Q: The target is a thiamine-binding protein domain-containing protein from Bacteria, and the sequence used may be one domain of it. The binder is a minibinder.
Target sequence: MAIMQLNIIPLGTQTPSVGQYVAEVQEVLRREGVPHELTDMGTIIEGEPQALFALAARLHGLPFSGGVQRVVTQLVLDERRDKDVTLGDKTAAVQARLA
Starting binder sequence: GLEEVARELAGMNSLQAAILLFQIYARIRAAGDEEAMRELREFIRGRRLNYGHIAYFARRILGILEADPDNDPEEVAAQREFAELMEELAREQ

In silico complex, binder last:
Amino acid sequence: MAIMQLNIIPLGTQTPSVGQYVAEVQEVLRREGVPHELTDMGTIIEGEPQALFALAARLHGLPFSGGVQRVVTQLVLDERRDKDVTLGDKTAAVQARLA
Amino acid sequence: GLEEVARELAGMNSLQAAILLFQIYARIRAAGDEEAMRELREFIRGRRLNYGHIAYFARRILGILEADPDNDPEEVAAQREFAELMEELAREQ
């Protein structure tokens, strides 16, 4: 199991609706039952490492359907096998690393 | 209008707010509309936002833009001005 902090950053001065892709991201996570937390510094997602990378690729693409032409996506994936952790524990470790 | 912006902000974290507010800032900047810019500044001041976190993300995005020489210089300038505005507001909190 791993935790991922994901930040999707549409670039440009044109406005497709920011609310639209934000809502689409949250709906994918909710509908698919993905453990996640929207923190003020990023979206924290728990899962298997390969599933998290595949998920990030899908979510990265969502702003393009709203007319965005360039997206920068930042992710930090923290896979730990030396002890068991919960979403809250991994969220704190990832946020500390990104600070 | 700004009423619609307020509704969108209600569900956003600070990164999402930084992206939305920057796009509004950039449009007003491109139009040269000083009254709209004053209205935007007052609107932001009237919100209970984490200006420090928004400023952090605004500065991070500026760094991404500055690292790529192919970016539009006016977009980079707008992002820098927005980051400085949010940093000013953060110091005032």
All structures and all effects on binding discussed here are computed by a prediction model, not measured in a laboratory. First variant: E8Y + L15I, with Glu8 in the binder's helix 1 and Leu15 in helix 2. Estimate whether it improves, impairs or maintains binding.

A: It likely impairs binding, and by a large predicted margin, so the starting design remains the working design. Glu8 hydrogen-bonds to the target's Ser17; Tyr8 gives that up and rests on Gly19 instead. Ile15 keeps Leu15's contacts with target residues Asn7 and Ile9. Binder residues Phe22 and Ala26 also lose their packing on Thr13. The lost hydrogen bond may contribute, but the two substitutions can't be judged separately.

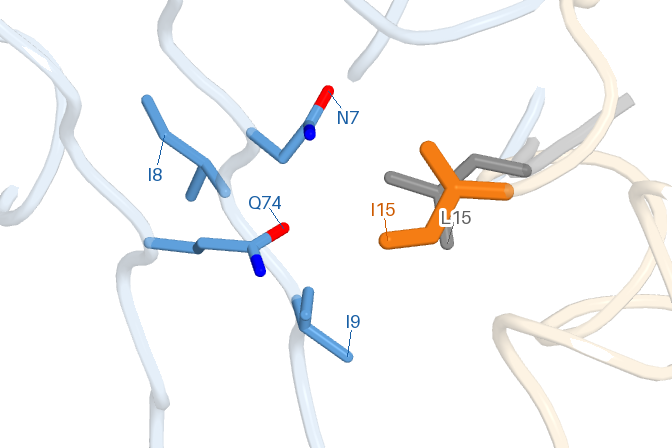
Close-up of L15I near the target's Asn7, Ile8, Ile9 and Gln74, with the old side chain gray, the new one orange and the target's residues blue. The close-ups each come from a single predicted structure, whose polar contacts are dashed; the description keeps to bonds found in a majority of the models.

Q: Next is L20M + R27T, both in helix 2. How do these substitutions alter the interaction between binder and target?

A: The interaction is predicted to be diminished, plainly though not drastically, and neither substitution is kept. Leu20 packs against the target's Val18, while Met20 makes only slight contact with it. Arg27 lightly touches Thr13 and Thr15; the shorter Thr27 reaches only Thr13, and lightly. Glu8's hydrogen bond to Ser17 disappears too. Looser packing on Val18 is a plausible reason, but the pair leaves the blame shared.

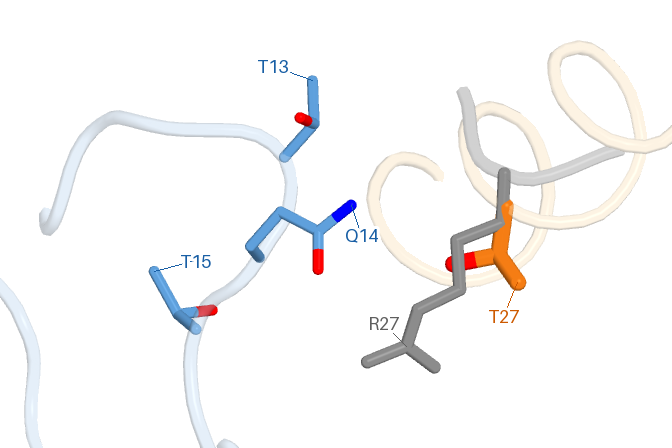
Close-up of R27T near the target's Thr13, Gln14 and Thr15.

Q: Take Q16H alone, in helix 2. Does it strengthen how the binder holds onto the target?

A: Yes, it is predicted to strengthen binding, by a clear step, and His16 joins the working design. Gln16 packs on the target's Val22; His16 does the same and adds Leu38. Glu8 loses its hydrogen bond to Ser17 along the way. The gain probably reflects the aromatic ring covering more nonpolar surface than the glutamine did.

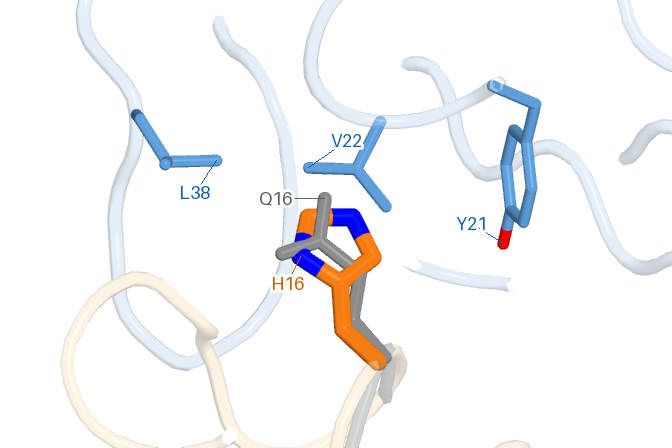
Close-up of Q16H near the target's Tyr21, Val22 and Leu38.

Q: Now L9M + N71S. Residue 9 is in helix 1, and residue 71 is in a loop near the target's Arg70. Does this variant compromise binding relative to the working design?

A: No, it's a predicted improvement, again a clear one, and both substitutions are carried forward. Neither Leu9 nor Met9 has a steady contact with the target. Asn71 hydrogen-bonds to Arg70, and Ser71 loses that bond. Meanwhile the unchanged Glu8 now hydrogen-bonds to the backbone of Gly19 and packs on it. That new contact may help, but nothing shows which substitution brings it about.

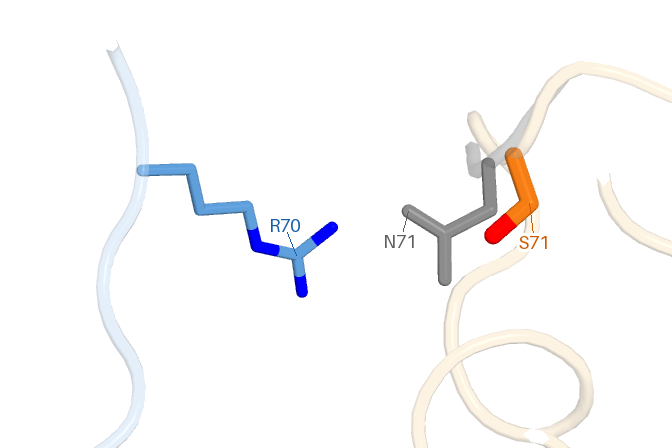
Close-up of N71S near the target's Arg70.

Q: Next, H16Y + F57L, in helices 2 and 4. Does the variant gain or lose affinity for the target?

A: It is predicted to lose affinity, heavily, so His16 and Phe57 stay. Tyr16 actually touches more of the target than His16 does, adding Val18 and Tyr21 to Val22. Leu57 keeps Phe57's packing on Met41, though with no aromatic ring. Binder residue Phe22 loses its hold on Thr13. These contacts don't account for so large a drop, and the pair can't say which substitution matters more.

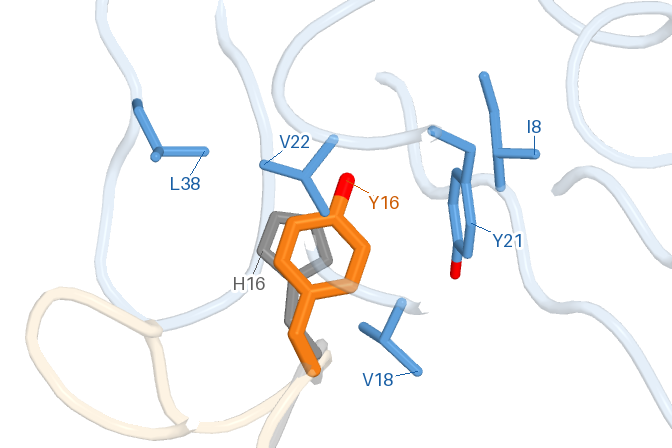
Close-up of H16Y near the target's Ile8, Val18, Tyr21, Val22 and Leu38.

Q: Then S14E + E75R. Ser14 is in helix 2, and Glu75 is in helix 5. After this, how well does the binder bind?

A: Probably much less well than before, so the working design is unchanged. Ser14 hydrogen-bonds to the target's Asp40 through both its backbone and its side chain, and Glu75 packs on Thr13. In the variant, neither new side chain has a position the prediction supports. Glu14 would bring negative charge to a negative aspartate, a likely source of repulsion, though E75R may share the blame.

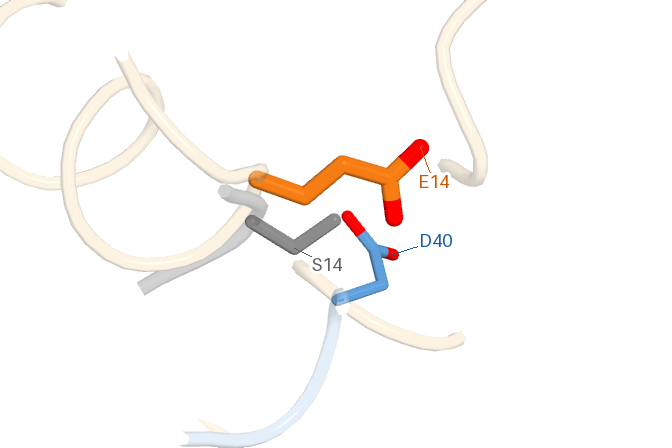
Close-up of S14E, laid onto the earlier design's pose, near the target's Asp40.

Q: L15D comes by itself, at the helix 2 position already seen with isoleucine. Estimate its effect on binding.

A: It likely impairs binding, and severely, so Leu15 remains. Leu15 packs on the target's Asn7 and Ile9; for Asp15 the model finds no dependable placement. As the only substitution here, it can be held responsible for the predicted loss. The likely reason is that a charged side chain is a poor replacement for a nonpolar one beside Ile9.

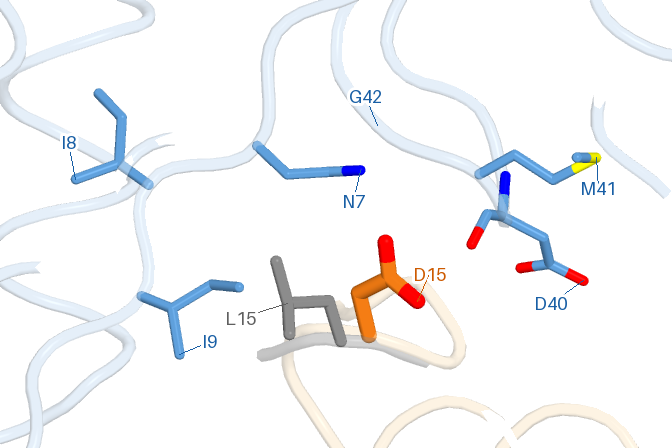
Close-up of L15D near the target's Asn7, Ile8, Ile9, Asp40, Met41 and Gly42.

Q: Next is N13E + Y56L, the first in the loop before helix 2, the second in helix 4. How do they alter the interaction?

A: The interaction is predicted to be greatly diminished, and neither is adopted. Asn13 packs on the target's Leu38 and Asp40, and its side chain hydrogen-bonds to the backbone of Thr39. Glu13 keeps only the packing on Asp40, where like charges probably repel. Tyr56 packs on Met41, which Leu56 merely grazes. Contacts from Glu8, Met12 and Leu20 are lost as well, so the damage can't be pinned on one substitution.

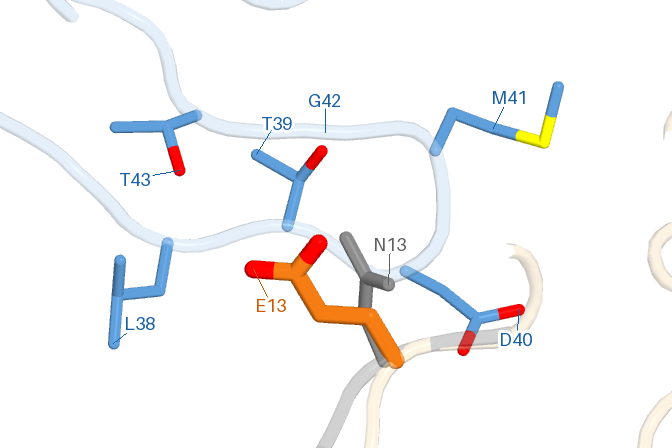
Close-up of N13E near the target's Leu38, Thr39, Asp40, Met41, Gly42 and Thr43.

Q: Consider M12Q + I19M, one in that same loop and one in helix 2. Does this strengthen the binder's hold?

A: No, binding is predicted to get much weaker, and Met12 and Ile19 stay. Met12 packs on the target's Val18; Gln12 leaves it for a faint touch on Val22. Met19 retains Ile19's contacts with Ile9, Pro10 and Val18. Glu8, Leu20 and Phe22 lose packing elsewhere. Putting a polar side chain in place of a nonpolar one against Val18 may be part of the problem, but I19M isn't cleared.

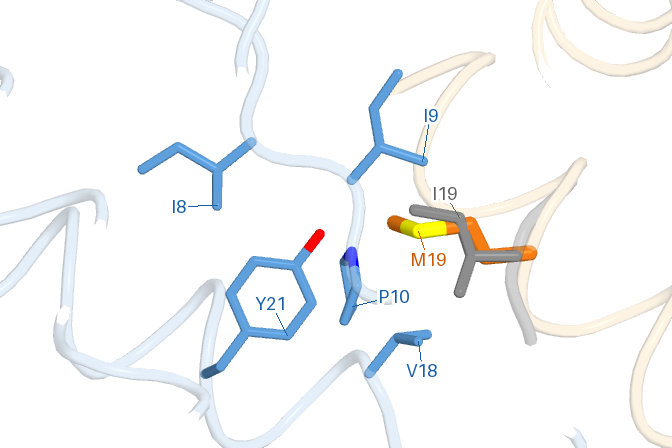
Close-up of I19M near the target's Ile8, Ile9, Pro10, Val18 and Tyr21.

Q: H16Y returns, this time without F57L. Does it compromise binding relative to the working design?

A: Yes, it is predicted to compromise it, and badly, so His16 stays. Tyr16 again packs on Val18, Tyr21 and Val22, where His16 packs on Val22 alone. This variant shows that tyrosine is enough by itself to cause a large predicted loss. The listed contacts don't explain why; they even look more extensive.

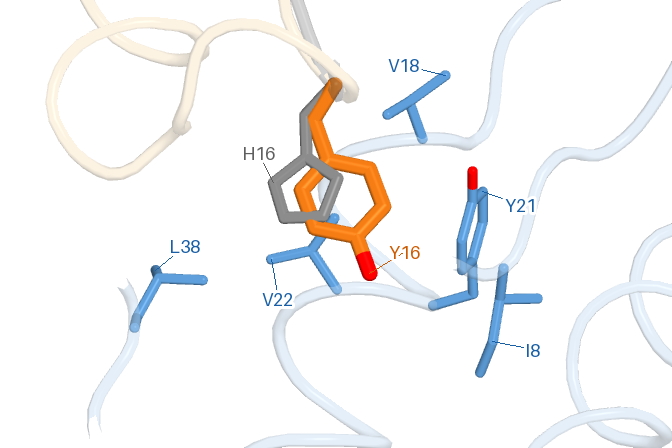
Close-up of H16Y, tested alone, near the target's Ile8, Val18, Tyr21, Val22 and Leu38.

Q: H53Y is also a single substitution, in helix 4. Does it gain or lose affinity?

A: It is predicted to lose affinity, plainly but not hugely, and His53 is retained. His53 hydrogen-bonds to the target's Asp40 and packs on Met41. Tyr53 packs on both but makes no hydrogen bond, and one between the backbones of Ser14 and Asp40 goes too. Arg60 picks up a hydrogen bond to Gln74. Weaker polar contact with Asp40 is the likeliest reason.

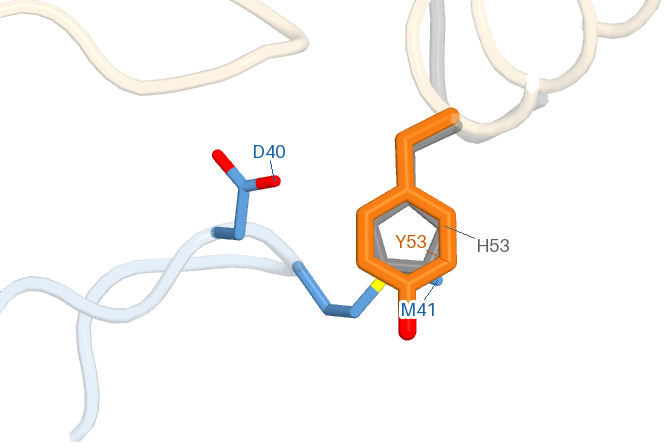
Close-up of H53Y near the target's Asp40 and Met41.

Q: N13D + E75N revisits two positions, the loop before helix 2 and helix 5. How well does the binder bind afterwards?

A: Probably far less well than before, so Asn13 and Glu75 stay. Asp13 packs on the target's Asp40 but loses Leu38 and the hydrogen bond to Thr39's backbone. Asn75 has no steady contact, where Glu75 packed on Thr13. His16 gains contacts with Val18 and Tyr21, including a hydrogen bond to Tyr21, without a predicted rescue. Negative charge beside Asp40 is again a reasonable suspect, with E75N still a possible contributor.

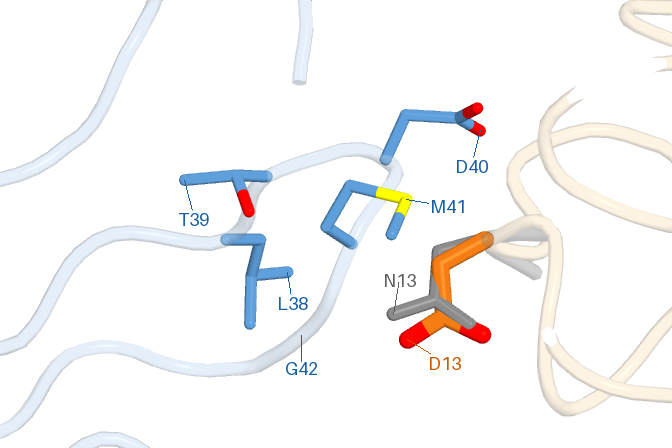
Close-up of N13D near the target's Leu38, Thr39, Asp40, Met41 and Gly42.

Q: Next, E34P + H53T, in helices 3 and 4. Estimate whether binding improves, worsens or holds.

A: It likely holds at about the same level; with no clear gain, the working design isn't changed. Residue 34 has no steady target contact either way. Thr53 only lightly meets the target's Asp40 and Met41, giving up His53's hydrogen bond. Asn50 gains a hydrogen bond to Asp40, which may compensate in part, and His16 adds packing on Leu38.

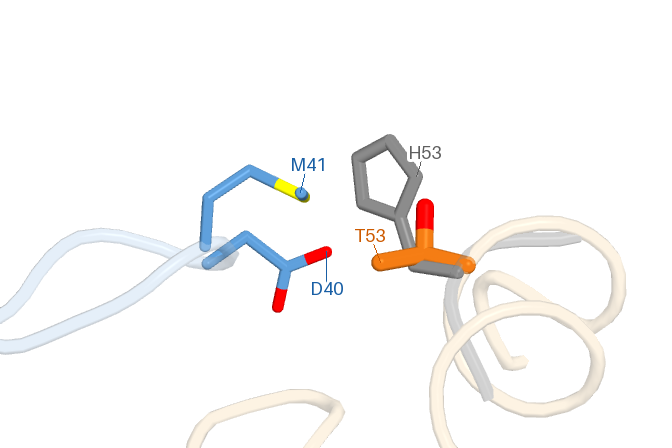
Close-up of H53T near the target's Asp40 and Met41.

Q: L15F + H16Q changes two neighbors in helix 2, returning residue 16 to glutamine. How is the interaction altered?

A: It is predicted to be strongly diminished, and the working design keeps Leu15 and His16. Phe15 holds Leu15's contacts with Asn7 and Ile9 and adds Ile8, while Gln16 still packs on Val22. Yet Met12 loses Val18, and Ile19 loses Ile9. The larger ring at position 15 may disturb its surroundings, but the reversal at 16 changes too, so the cause stays open.

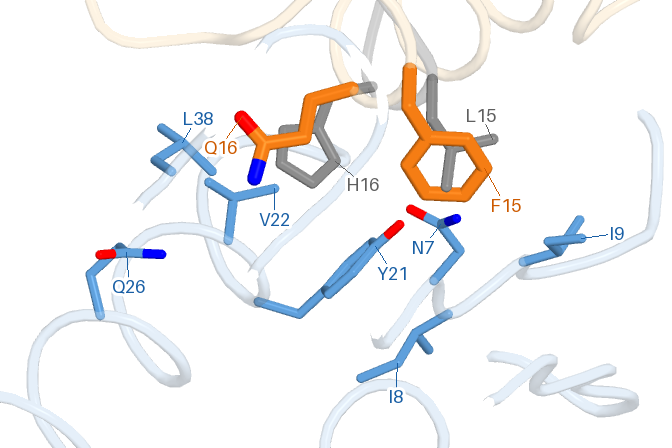
Close-up of L15F and H16Q near the target's Asn7, Ile8, Ile9, Tyr21, Val22, Gln26 and Leu38.

Q: S14K + Q23V is also in helix 2. Does it strengthen the binder's hold?

A: No, the predicted hold gets much weaker, and neither substitution is kept. Lys14 packs on the target's Asp40 but has none of Ser14's hydrogen bonds to it, despite the opposite charge. Val23 packs on Thr15, where Gln23 brushed several residues from Gly12 to Val18. Losing the serine's bonds is a likely factor, though Q23V could add to the harm.

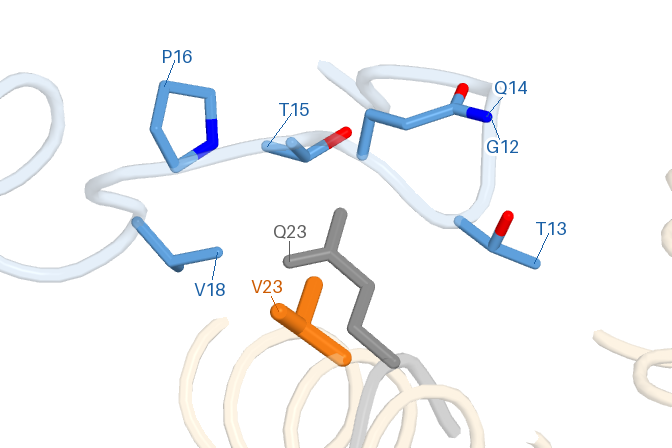
Close-up of Q23V near the target's Gly12, Thr13, Gln14, Thr15, Pro16 and Val18.

Q: Now L65E + E75D, in helices 4 and 5. Does it compromise binding?

A: Yes, a large predicted loss, so both substitutions are dropped. Glu65 forms a salt bridge with the target's Arg70, where Leu65 only skimmed Leu11. Asp75, a shorter side chain, barely meets Thr13, and Phe22 and Ala26 lose their packing there. Weaker contact around Thr13 may outweigh the new salt bridge, but the substitutions aren't separated.

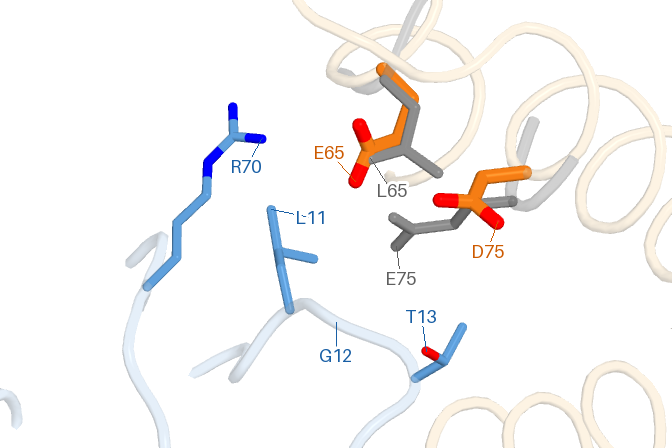
Close-up of L65E and E75D near the target's Leu11, Gly12, Thr13 and Arg70.

Q: R60Q + I61V sits in helix 4. Does affinity rise or fall?

A: Neither; predicted affinity is about unchanged, and the working design stands. Gln60 touches the target's Gln74 as lightly as Arg60 did. Val61 packs on Leu11 instead of Ile9. Both versions of residue 61 are nonpolar, which probably makes the exchange easy to tolerate.

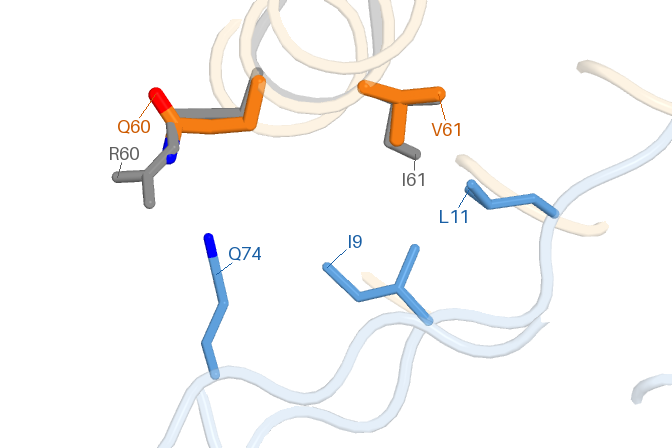
Close-up of I61V and R60Q near the target's Ile9, Leu11 and Gln74.

Q: Which design is the overall best?

A: The start plus Q16H, L9M and N71S, predicted to bind far better than the starting design.
Best binder sequence: GLEEVAREMAGMNSLHAAILLFQIYARIRAAGDEEAMRELREFIRGRRLNYGHIAYFARRILGILEADPDSDPEEVAAQREFAELMEELAREQ

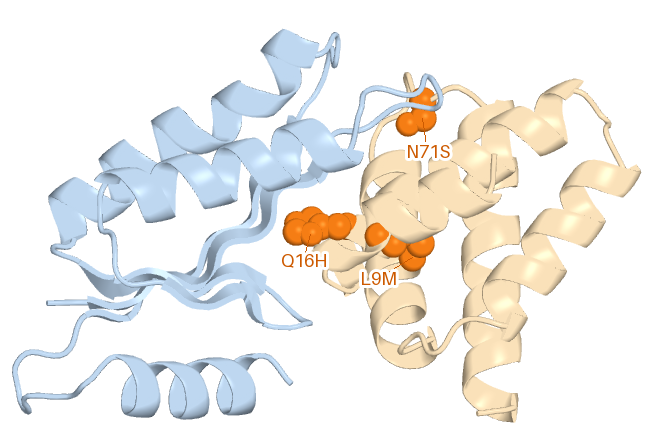
The whole complex, with the target pale blue, the binder pale orange, and the side chains that differ from the start shown as orange spheres.

Q: What does this target want from a binder?

A: The predictions favor a nonpolar center in helix 2 framed by well-placed polar contacts. Leu15 belongs beside Asn7 and Ile9: aspartate alone is predicted to be very damaging there, while isoleucine and phenylalanine fared badly only in pairs. Met12, Ile19 and Leu20 supply nonpolar contact with Val18. Position 16 favors histidine over glutamine or tyrosine, each compared directly.

Around the target's Asp40, small or neutral polar side chains look best. Keep Ser14 and Asn13, and avoid negative charge; lysine at 14 fared no better, though all those tests were paired. At 53, histidine beats tyrosine, while threonine held level alongside E34P. Near Thr13, keep Glu75, since every pair replacing it did much worse, without proving it the cause. Around Arg70, extra polar contacts aren't a reliable gain: the design improved while losing Asn71's bond, and Glu65's salt bridge came with a large predicted loss. More contact doesn't guarantee better predicted binding, as Tyr16 shows.